User: How can an antibody cover a site that mixes exposed hydrophobic side chains, strand backbone and positive charges? The target is a YabP/YqfC family sporulation protein from Bacillota.

Target: MESLVSALELPQDLCLGAAVITALGCRELTIENHKGILEYGPECIRVLSGMCRIKITGCDLVISYFNREAMKIEGRIREIIYE

Starting antibody Fv: VH: QVQLVQSGAEVKKPGASVKVSCKASGYFDKFYAINWMRQAPGQGLEWMGWILVKNRETTYADKFQGRVTFTLDTSISTAYMELSRLRSDDTAVYYCARSFRSDGVNSSMKWGQGTLVTVSS VL: DVVMTQSPLSLPVTLGQPASISCRSSQSLLDSDGDSYLHWYLQKPGQSPQLLIYLASYPYWGVPDRFSGSGSGTDFTLKISRVEAEDVGVYYCMQDFQDSLTFGQGTKLEIK

The two are predicted to dock like this:
């Protein structure tokens, strides 16, 4: 029964190219389907996603992983803002 | 926001070498690529190549292959460009710029203020 | 070798009027991710180049909405809907597709 419902649904990010943001508490943030980094510093990282810019603020921010599919930001994350 | 500060202007004679430094306000992230460009007086921008922080792998534009060397000193967050066998048409403003490079992904560049190198007899 | 060709090379414009700059690449800049690796920079007099438009159409932070980019593959356009005095300078398109970077020749925008 439930298998047919799963086959009919597509994640919106696959259809629209939207970023997928996954937060693990306030210490770790993964961004998938990004279009690159616009700004990078220990208190502010700006990431391009489709027509939006995503601003991440905090302390001791570092990008620990970065490729075509995803990036991972670690540190003390305070805000995630769509600009 | 990272800042890139370059060394001061230099005057050189033909046949000499010049070494321009580019210091970042923070540590070199392993995903940085340090690009080098130049701009002759009244002319457009010309890419000279890059060096990857992660493994110090270099790519030199064909025009400069054999005359240019890029190096890094990560302990002081400084990149260097050395151009040898200078000619008068090497007179230009030389820029460094940081981009991000990993698995074929690039990003926007952040530019230094430029360094004027004058080559005259 | 990717050659970038800009047109026009000199662009005198009356204040408040629109401006348009063309950039053509000798090879496609379109990647499998659907983005074209073409960027627009402005070099104001006495300054380093500053990013205006990233990946053909995405404006950089703080760039006024009168600036827009369009195009894909080999043909690209930068538009300024209403030119202001602060827009004076040289505009460059730049490609960074794969393992090379190439700048266009530049377009000098002046107020006439």
């Amino acid at each position: 029964m439930e298998s047919l419902v799963s086959a009919l649904e597509l994640p919106q990010d696959l259809c629209l190219g939207a970023a997928v943001i996954t937060a693990l508490g306030c210490r770790e943030l993964t961004i998938e389907n990004h279009k690159g980094i616009l700004e990078y510093g220990p208190e502010c990282i700006r990431v391009l996603s489709g027509m939006c810019r995503i601003k991440i603020t905090g302390c001791d921010l570092v990008i620990s992983y970065f490729n075509r599919e995803a990036m991972k930001i670690e540190g003390r994350i305070r805000e995630i803002i769509y600009e | 926001q990272v800042q890139l500060v370059q060394s001061g202007a230099e005057v050189k004679k033909p046949g000499a070498s010049v070494k321009v430094s580019c210091k970042a306000s923070g540590y070199f992230d392993k995903f940085y690529a340090i690009n080098w460009m130049r701009q002759a007086p009244g002319q457009g921008l010309e890419w000279m190549g890059w060096i990857l922080v992660k493994n110090r792998e270099t790519t030199y534009a064909d025009k400069f292959q054999g005359r240019v060397t890029f190096t890094l000193d990560t302990s002081i967050s400084t990149a260097y460009m050395e151009l040898s066998r200078l000619r008068s048409d090497d007179t230009a403003v030389y820029y460094c710029a940081r981009s991000f490079r990993s698995d074929g992904v690039n990003s926007s560049m952040k530019w230094g203020q430029g360094t004027l190198v004058t080559v005259s007899s | 070798d990717v050659v970038m060709t800009q047109s026009p090379l000199s662009l005198p414009v009356t204040l408040g009027q629109p401006a348009s700059i063309s950039c053509r690449s000798s090879q496609s800049l379109l990647d499998s991710d659907g983005d074209s690796y073409l960027h627009w920079y402005l070099q104001k007099p006495g300054q380093s180049p500053q990013l205006l438009i990233y990946l053909a159409s995405y404006p950089y932070w703080g760039v006024p909405d009168r600036f827009s980019g369009s195009g894909s593959g080999t043909d690209f356009t930068l538009k300024i809907s209403r030119v202001e005095a602060e827009d004076v300078g040289v505009y460059y398109c730049m490609q960074d597709f794969q393992d090379s970077l190439t700048f266009g020749q530049g377009t000098k925008l002046e107020i006439k």

Reply: It needs nonpolar surfaces for target residues such as Leu38, Tyr40 and Phe66, alongside polar partners for the backbone, Lys35 and Arg68. All structures and outcomes here come from computation, not measurement. Antibody residues are labelled heavy or light and numbered sequentially along each chain.

User: What does heavy Tyr32Val + Asp103Gly do?

Reply: It comes out ahead in the prediction and becomes the current lead. Heavy Val32 gives up tyrosine's contact with target Tyr40, while heavy Gly103 only grazes target Asn67, where aspartate rested. These losses don't explain the gain.

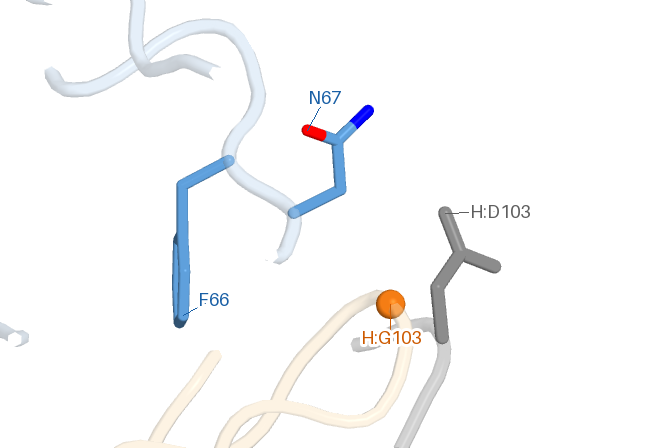
Heavy Asp103Gly beside target Phe66 and Asn67, with the old side chain gray, the new residue orange and the target blue. The close-ups each come from a single predicted structure, whose polar contacts are dashed; the description keeps to bonds found in a majority of the models.

User: And heavy Phe31Tyr + Val32Tyr on that lead?

Reply: The variant falls behind. Heavy Tyr32 regains target Tyr40. Heavy Tyr31 keeps target Ile63 and Phe66, adding Tyr65 and a hydrogen bond to the Phe66 backbone. The extra contacts leave the setback unexplained.

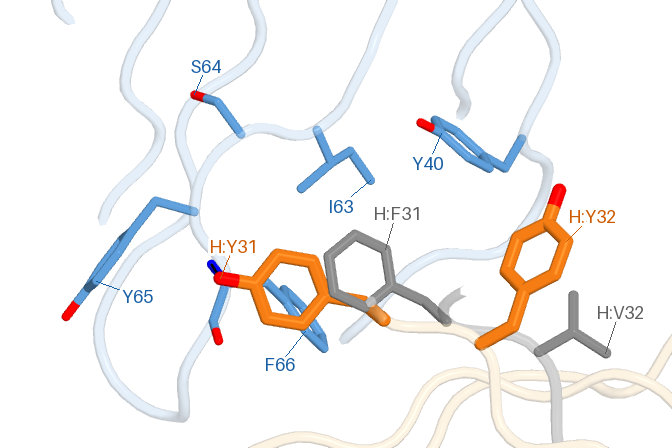
Heavy Phe31Tyr + Val32Tyr with target Tyr40, Ile63, Tyr65 and Phe66.

User: What about heavy Phe31Tyr + Val32Tyr + light Leu101Pro?

Reply: This also comes out behind. The heavy tyrosines meet target Tyr40, Tyr65 and Phe66 but leave Ile63. Light position 101 has no steady target contact either way, although light Asp31 loses its salt bridge to target Arg68.

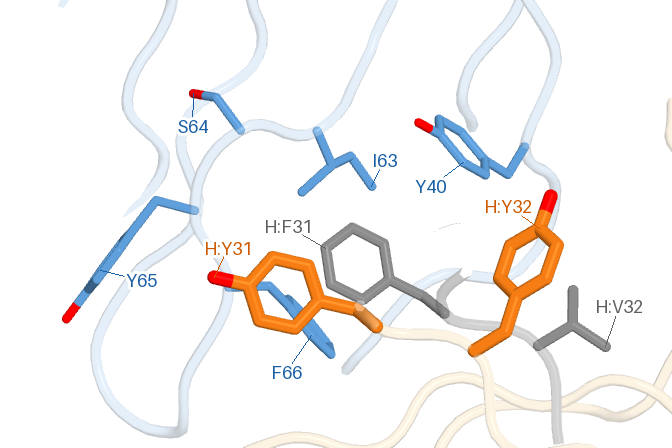
Heavy Phe31Tyr + Val32Tyr near target Tyr40, Tyr65 and Phe66.

User: How does heavy Gly104Tyr + Ser107Phe fare?

Reply: It comes out about level, so the lead stays. Heavy Tyr104 hydrogen-bonds to target Arg68, as glycine's backbone did. Heavy Phe107 trades serine's bond to the target Ile37 backbone for contact with Leu48. Gains and losses may cancel.

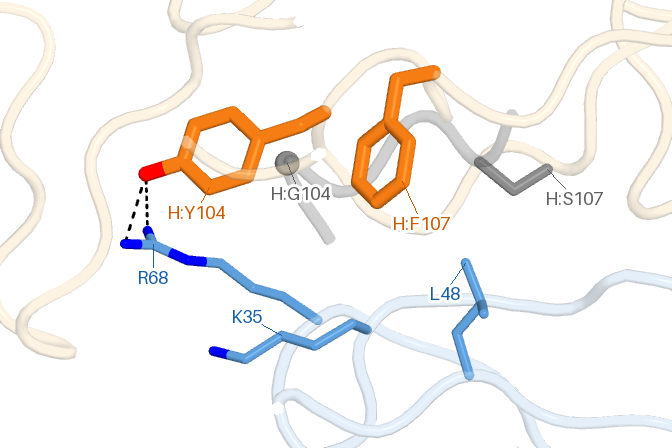
Heavy Gly104Tyr + Ser107Phe with target Lys35, Leu48 and Arg68, the old binder overlaid on the new pose.

User: And heavy Ser107Arg + light Tyr60Phe?

Reply: The prediction puts it behind. Heavy Arg107 lies against target Lys35 instead of bonding to the Ile37 backbone, perhaps bringing like charges too close. Light Phe60 keeps target Leu38 and adds Leu48.

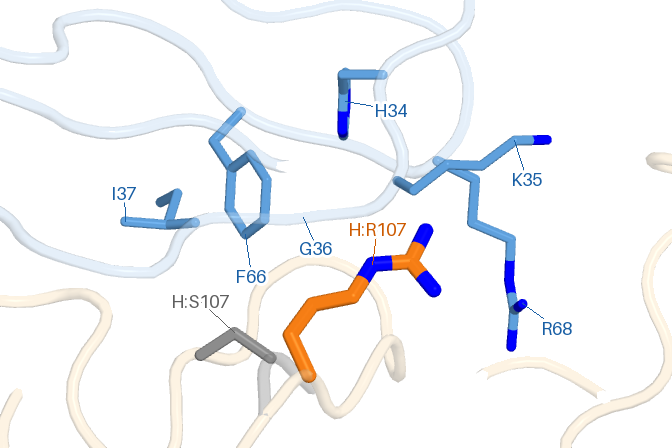
Heavy Ser107Arg near target Lys35, Gly36 and Ile37.

User: What happens with heavy Asp29Asn + Phe31Tyr + Val32Tyr?

Reply: It comes out far ahead in the prediction and becomes the current lead. Heavy Asn29 keeps aspartate's hydrogen bond to target Tyr40 and adds one to the Ile63 backbone. Heavy Tyr31 rests on target Tyr65 and Phe66, leaving target Ile63 to heavy Phe100. Heavy Tyr32 and Val2 meet target Tyr40, the valine also through a backbone hydrogen bond.

The same tyrosines fall behind without heavy Asp29Asn, so that mutation makes the difference in this setting. A likely reason is that asparagine's amide can donate a hydrogen bond to a backbone carbonyl, which charged aspartate cannot.

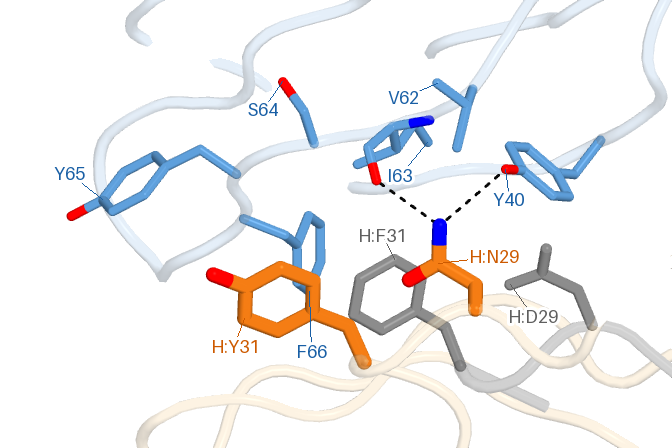
Heavy Asp29Asn + Phe31Tyr with target Tyr40, Ile63, Tyr65 and Phe66.

User: From there, what about heavy Tyr32Val + Val105Gln + Asn106Thr?

Reply: It lands far behind. Heavy Val32 loses target Tyr40, heavy Gln105 keeps target Arg68 but loses Phe66, and heavy position 106 still lacks a steady contact. Backbone bonds to target Tyr40 and Ile37 also go. Uncovering the aromatic rings may contribute, though heavy Val32 appears in an earlier lead.

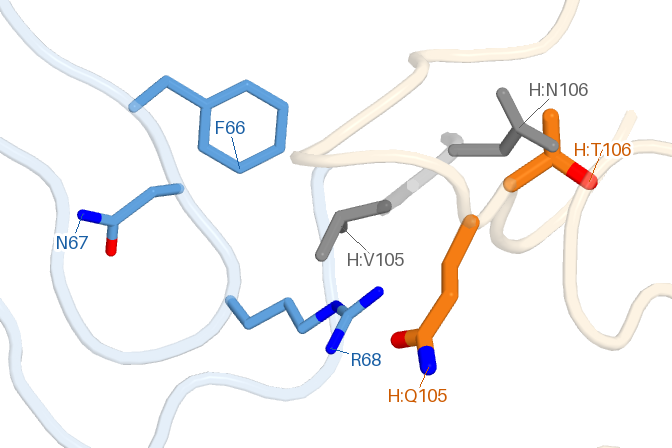
Heavy Val105Gln + Asn106Thr beside target Phe66, Asn67 and Arg68.

User: And heavy Phe100Leu + Ser102Asp?

Reply: This pair comes out far behind. Heavy Leu100 retains target Tyr40, Ile63 and Phe66 but misses Ile37, and heavy Asp102 loses serine's bond to the target Phe66 backbone. The heavy chain's first residues also disengage. Either the smaller hydrophobe or the missing hydroxyl could be responsible.

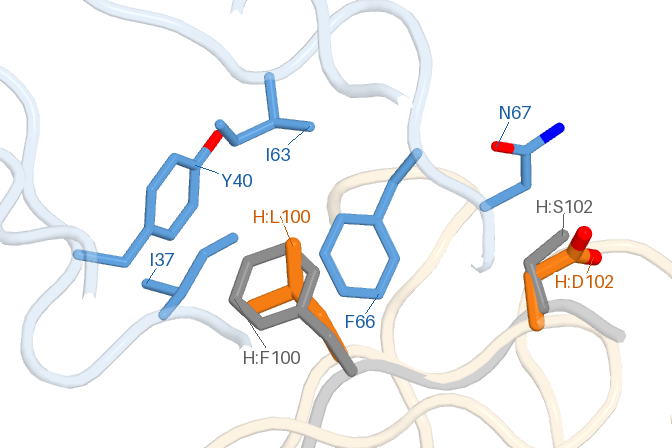
Heavy Phe100Leu + Ser102Asp among target Ile37, Tyr40, Ile63 and Phe66.

User: How about heavy Asn29Trp + light Trp61Glu?

Reply: It falls far behind, with no reliably predicted arrangement. In the lead, heavy Asn29 bonds to target Tyr40 and Ile63, while light Trp61 spans target Leu38, Arg46, Arg53 and Glu83. Indole may crowd the former spot, and glutamate may be repelled by target Glu83.

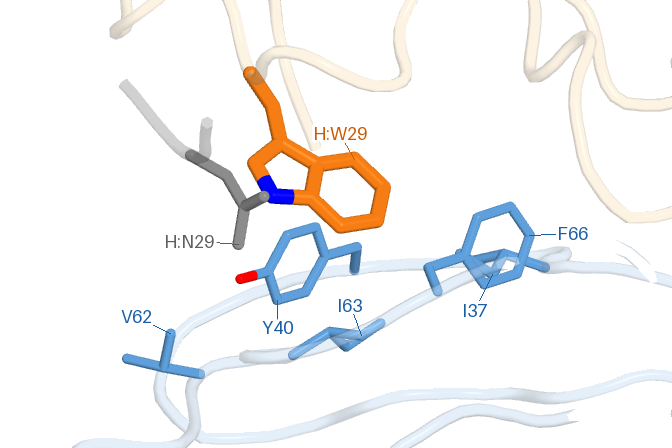
Heavy Asn29Trp near target Tyr40, Val62 and Ile63.

User: What does heavy Arg101Ile + Ser108Ile give?

Reply: The prediction places it far behind. Heavy position 101 only brushes target Phe66 either way. Heavy Ile108 still touches target Leu38 but loses serine's hydrogen bonds to the Ile37 and Leu38 backbone. That suggests a small hydroxyl suits this spot, though the mutation isn't isolated.

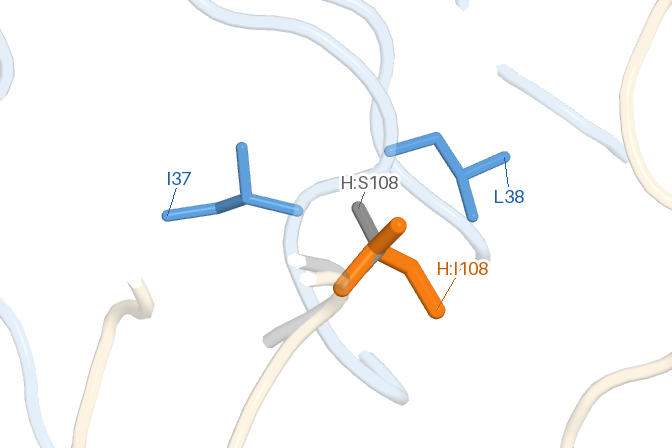
Heavy Ser108Ile with target Ile37 and Leu38.

User: And heavy Tyr31Phe + Phe100Leu + Ser102Asp?

Reply: Far behind again, and its placement is too uncertain to read contacts. All three original residues touch target Phe66 in the lead. Restoring heavy Phe31 doesn't rescue the other two mutations.

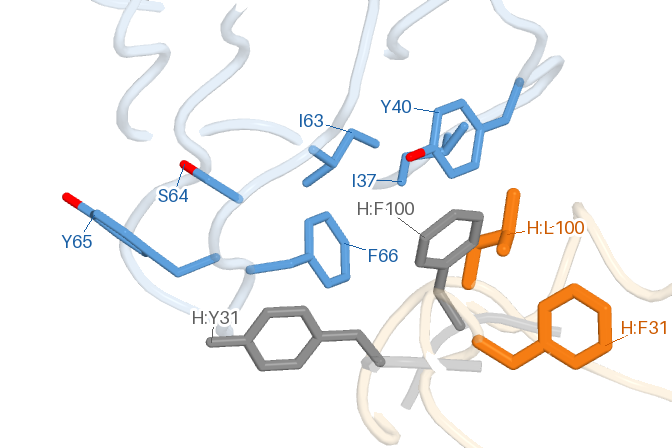
Heavy Tyr31Phe + Phe100Leu near target Ile37, Tyr40, Tyr65 and Phe66.

User: What about heavy Phe100Tyr + Ser107Asn?

Reply: It comes out far behind, without a trustworthy modelled complex. The lead's heavy Phe100 sits among target Ile37, Tyr40, Ile63 and Phe66, where burying a hydroxyl could be costly. Heavy Asn107 might also fit less easily than serine against target Ile37.

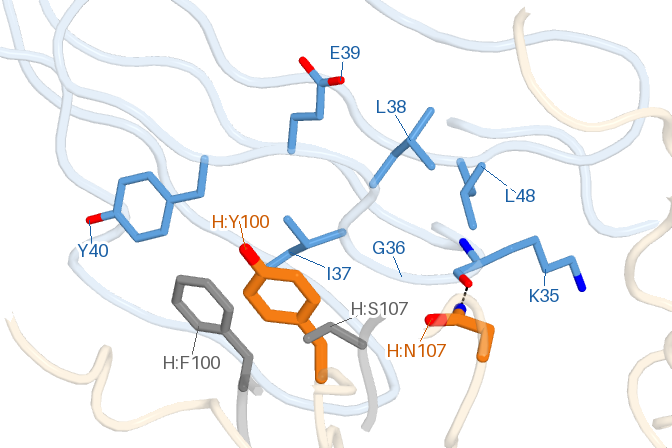
Heavy Phe100Tyr + Ser107Asn beside target Ile37, Leu38 and Tyr40.

User: How does heavy Tyr31Asn + Tyr32Val + Val105Met do?

Reply: This variant ends up far behind, its position unresolved. It removes the rings covering target Tyr40, Tyr65 and Phe66, and lengthens the side chain beside target Phe66 and Arg68. Lost aromatic packing is a plausible cause.

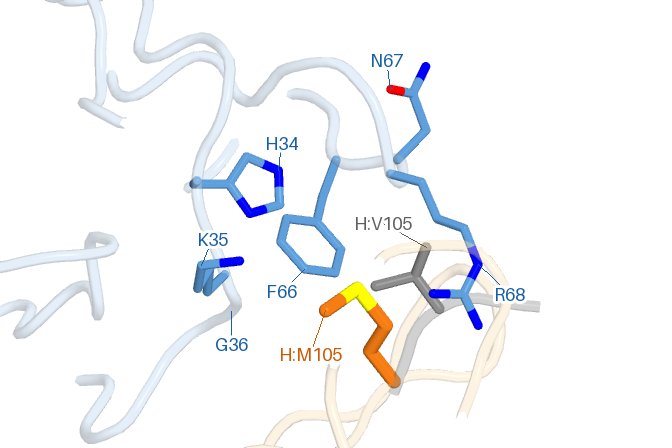
Heavy Val105Met near target Lys35, Phe66 and Arg68.

User: And heavy Arg101Asn + light Asp33Ser + light Tyr54His?

Reply: It comes out behind. Heavy position 101 still only skims target Phe66. Light Ser33 loses aspartate's salt bridge to target Arg68. Light His54 keeps target Leu38 and the bond to the Lys35 backbone but loses Leu48. Either loss could matter.

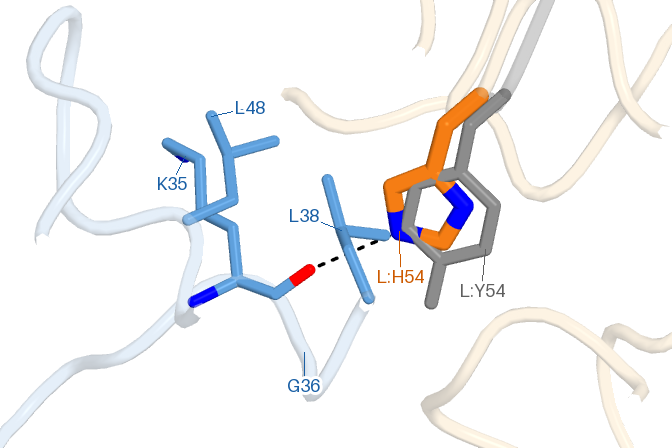
Light Tyr54His with target Lys35, Leu38 and Leu48.

User: What about heavy Tyr31Asp + light Asp35Trp + light Tyr60Glu?

Reply: The prediction leaves it far behind, with no dependable placement. Carboxylates replace rings that rest on target Tyr65, Phe66 and Leu38, while tryptophan replaces the salt-bridge partner of target Lys35. Each mutation plausibly mismatches its surroundings.

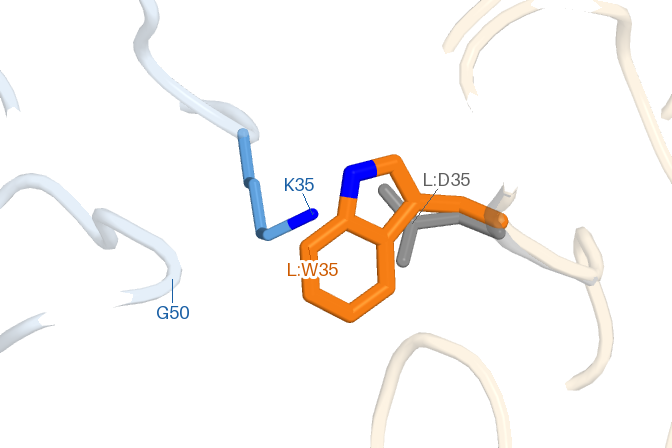
Light Asp35Trp near target Lys35 and Gly50, the variant overlaid on the earlier design's pose.

User: Which design is best overall?

Reply: The current lead, which comes out far ahead of the start with a confidently predicted interface. It carries heavy Asp29Asn + Phe31Tyr + Asp103Gly, with heavy Tyr32 restored.

Final sequence: VH: QVQLVQSGAEVKKPGASVKVSCKASGYFNKYYAINWMRQAPGQGLEWMGWILVKNRETTYADKFQGRVTFTLDTSISTAYMELSRLRSDDTAVYYCARSFRSGGVNSSMKWGQGTLVTVSS VL: DVVMTQSPLSLPVTLGQPASISCRSSQSLLDSDGDSYLHWYLQKPGQSPQLLIYLASYPYWGVPDRFSGSGSGTDFTLKISRVEAEDVGVYYCMQDFQDSLTFGQGTKLEIK

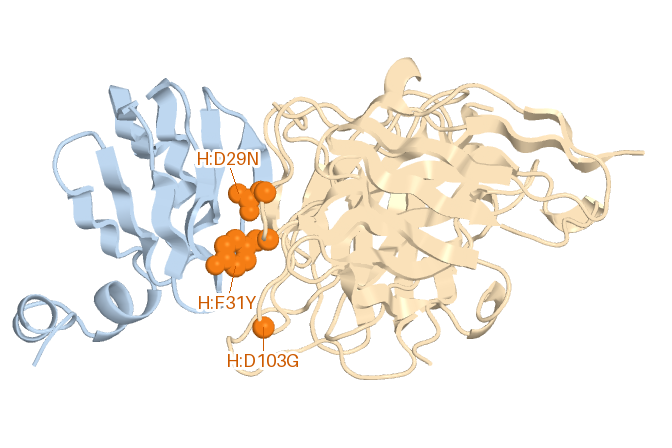
The whole final complex, target pale blue and binder pale orange, with side chains that differ from the start as orange spheres.

User: What does this target want from a binder?

Reply: The predictions most directly favor an amide at heavy 29, bonding to target Tyr40 and the Ile63 backbone. Other preferences are inferred from combined mutations. Heavy Tyr31, Tyr32, Phe100 and Val105 cover the hydrophobic patch around target Tyr40 and Phe66, while small hydroxyls at heavy 102 and 108 reach the target backbone. Aromatics at light 54, 60 and 61 surround target Leu38. Light Asp31 and Asp33 pair with target Arg68, and light Asp35 with target Lys35.

The predictions disfavor variants that put charges in place of those aromatics, shrink or hydroxylate heavy Phe100, remove the acidic partners, or swap the small backbone-bonding residues for bulky or acidic ones.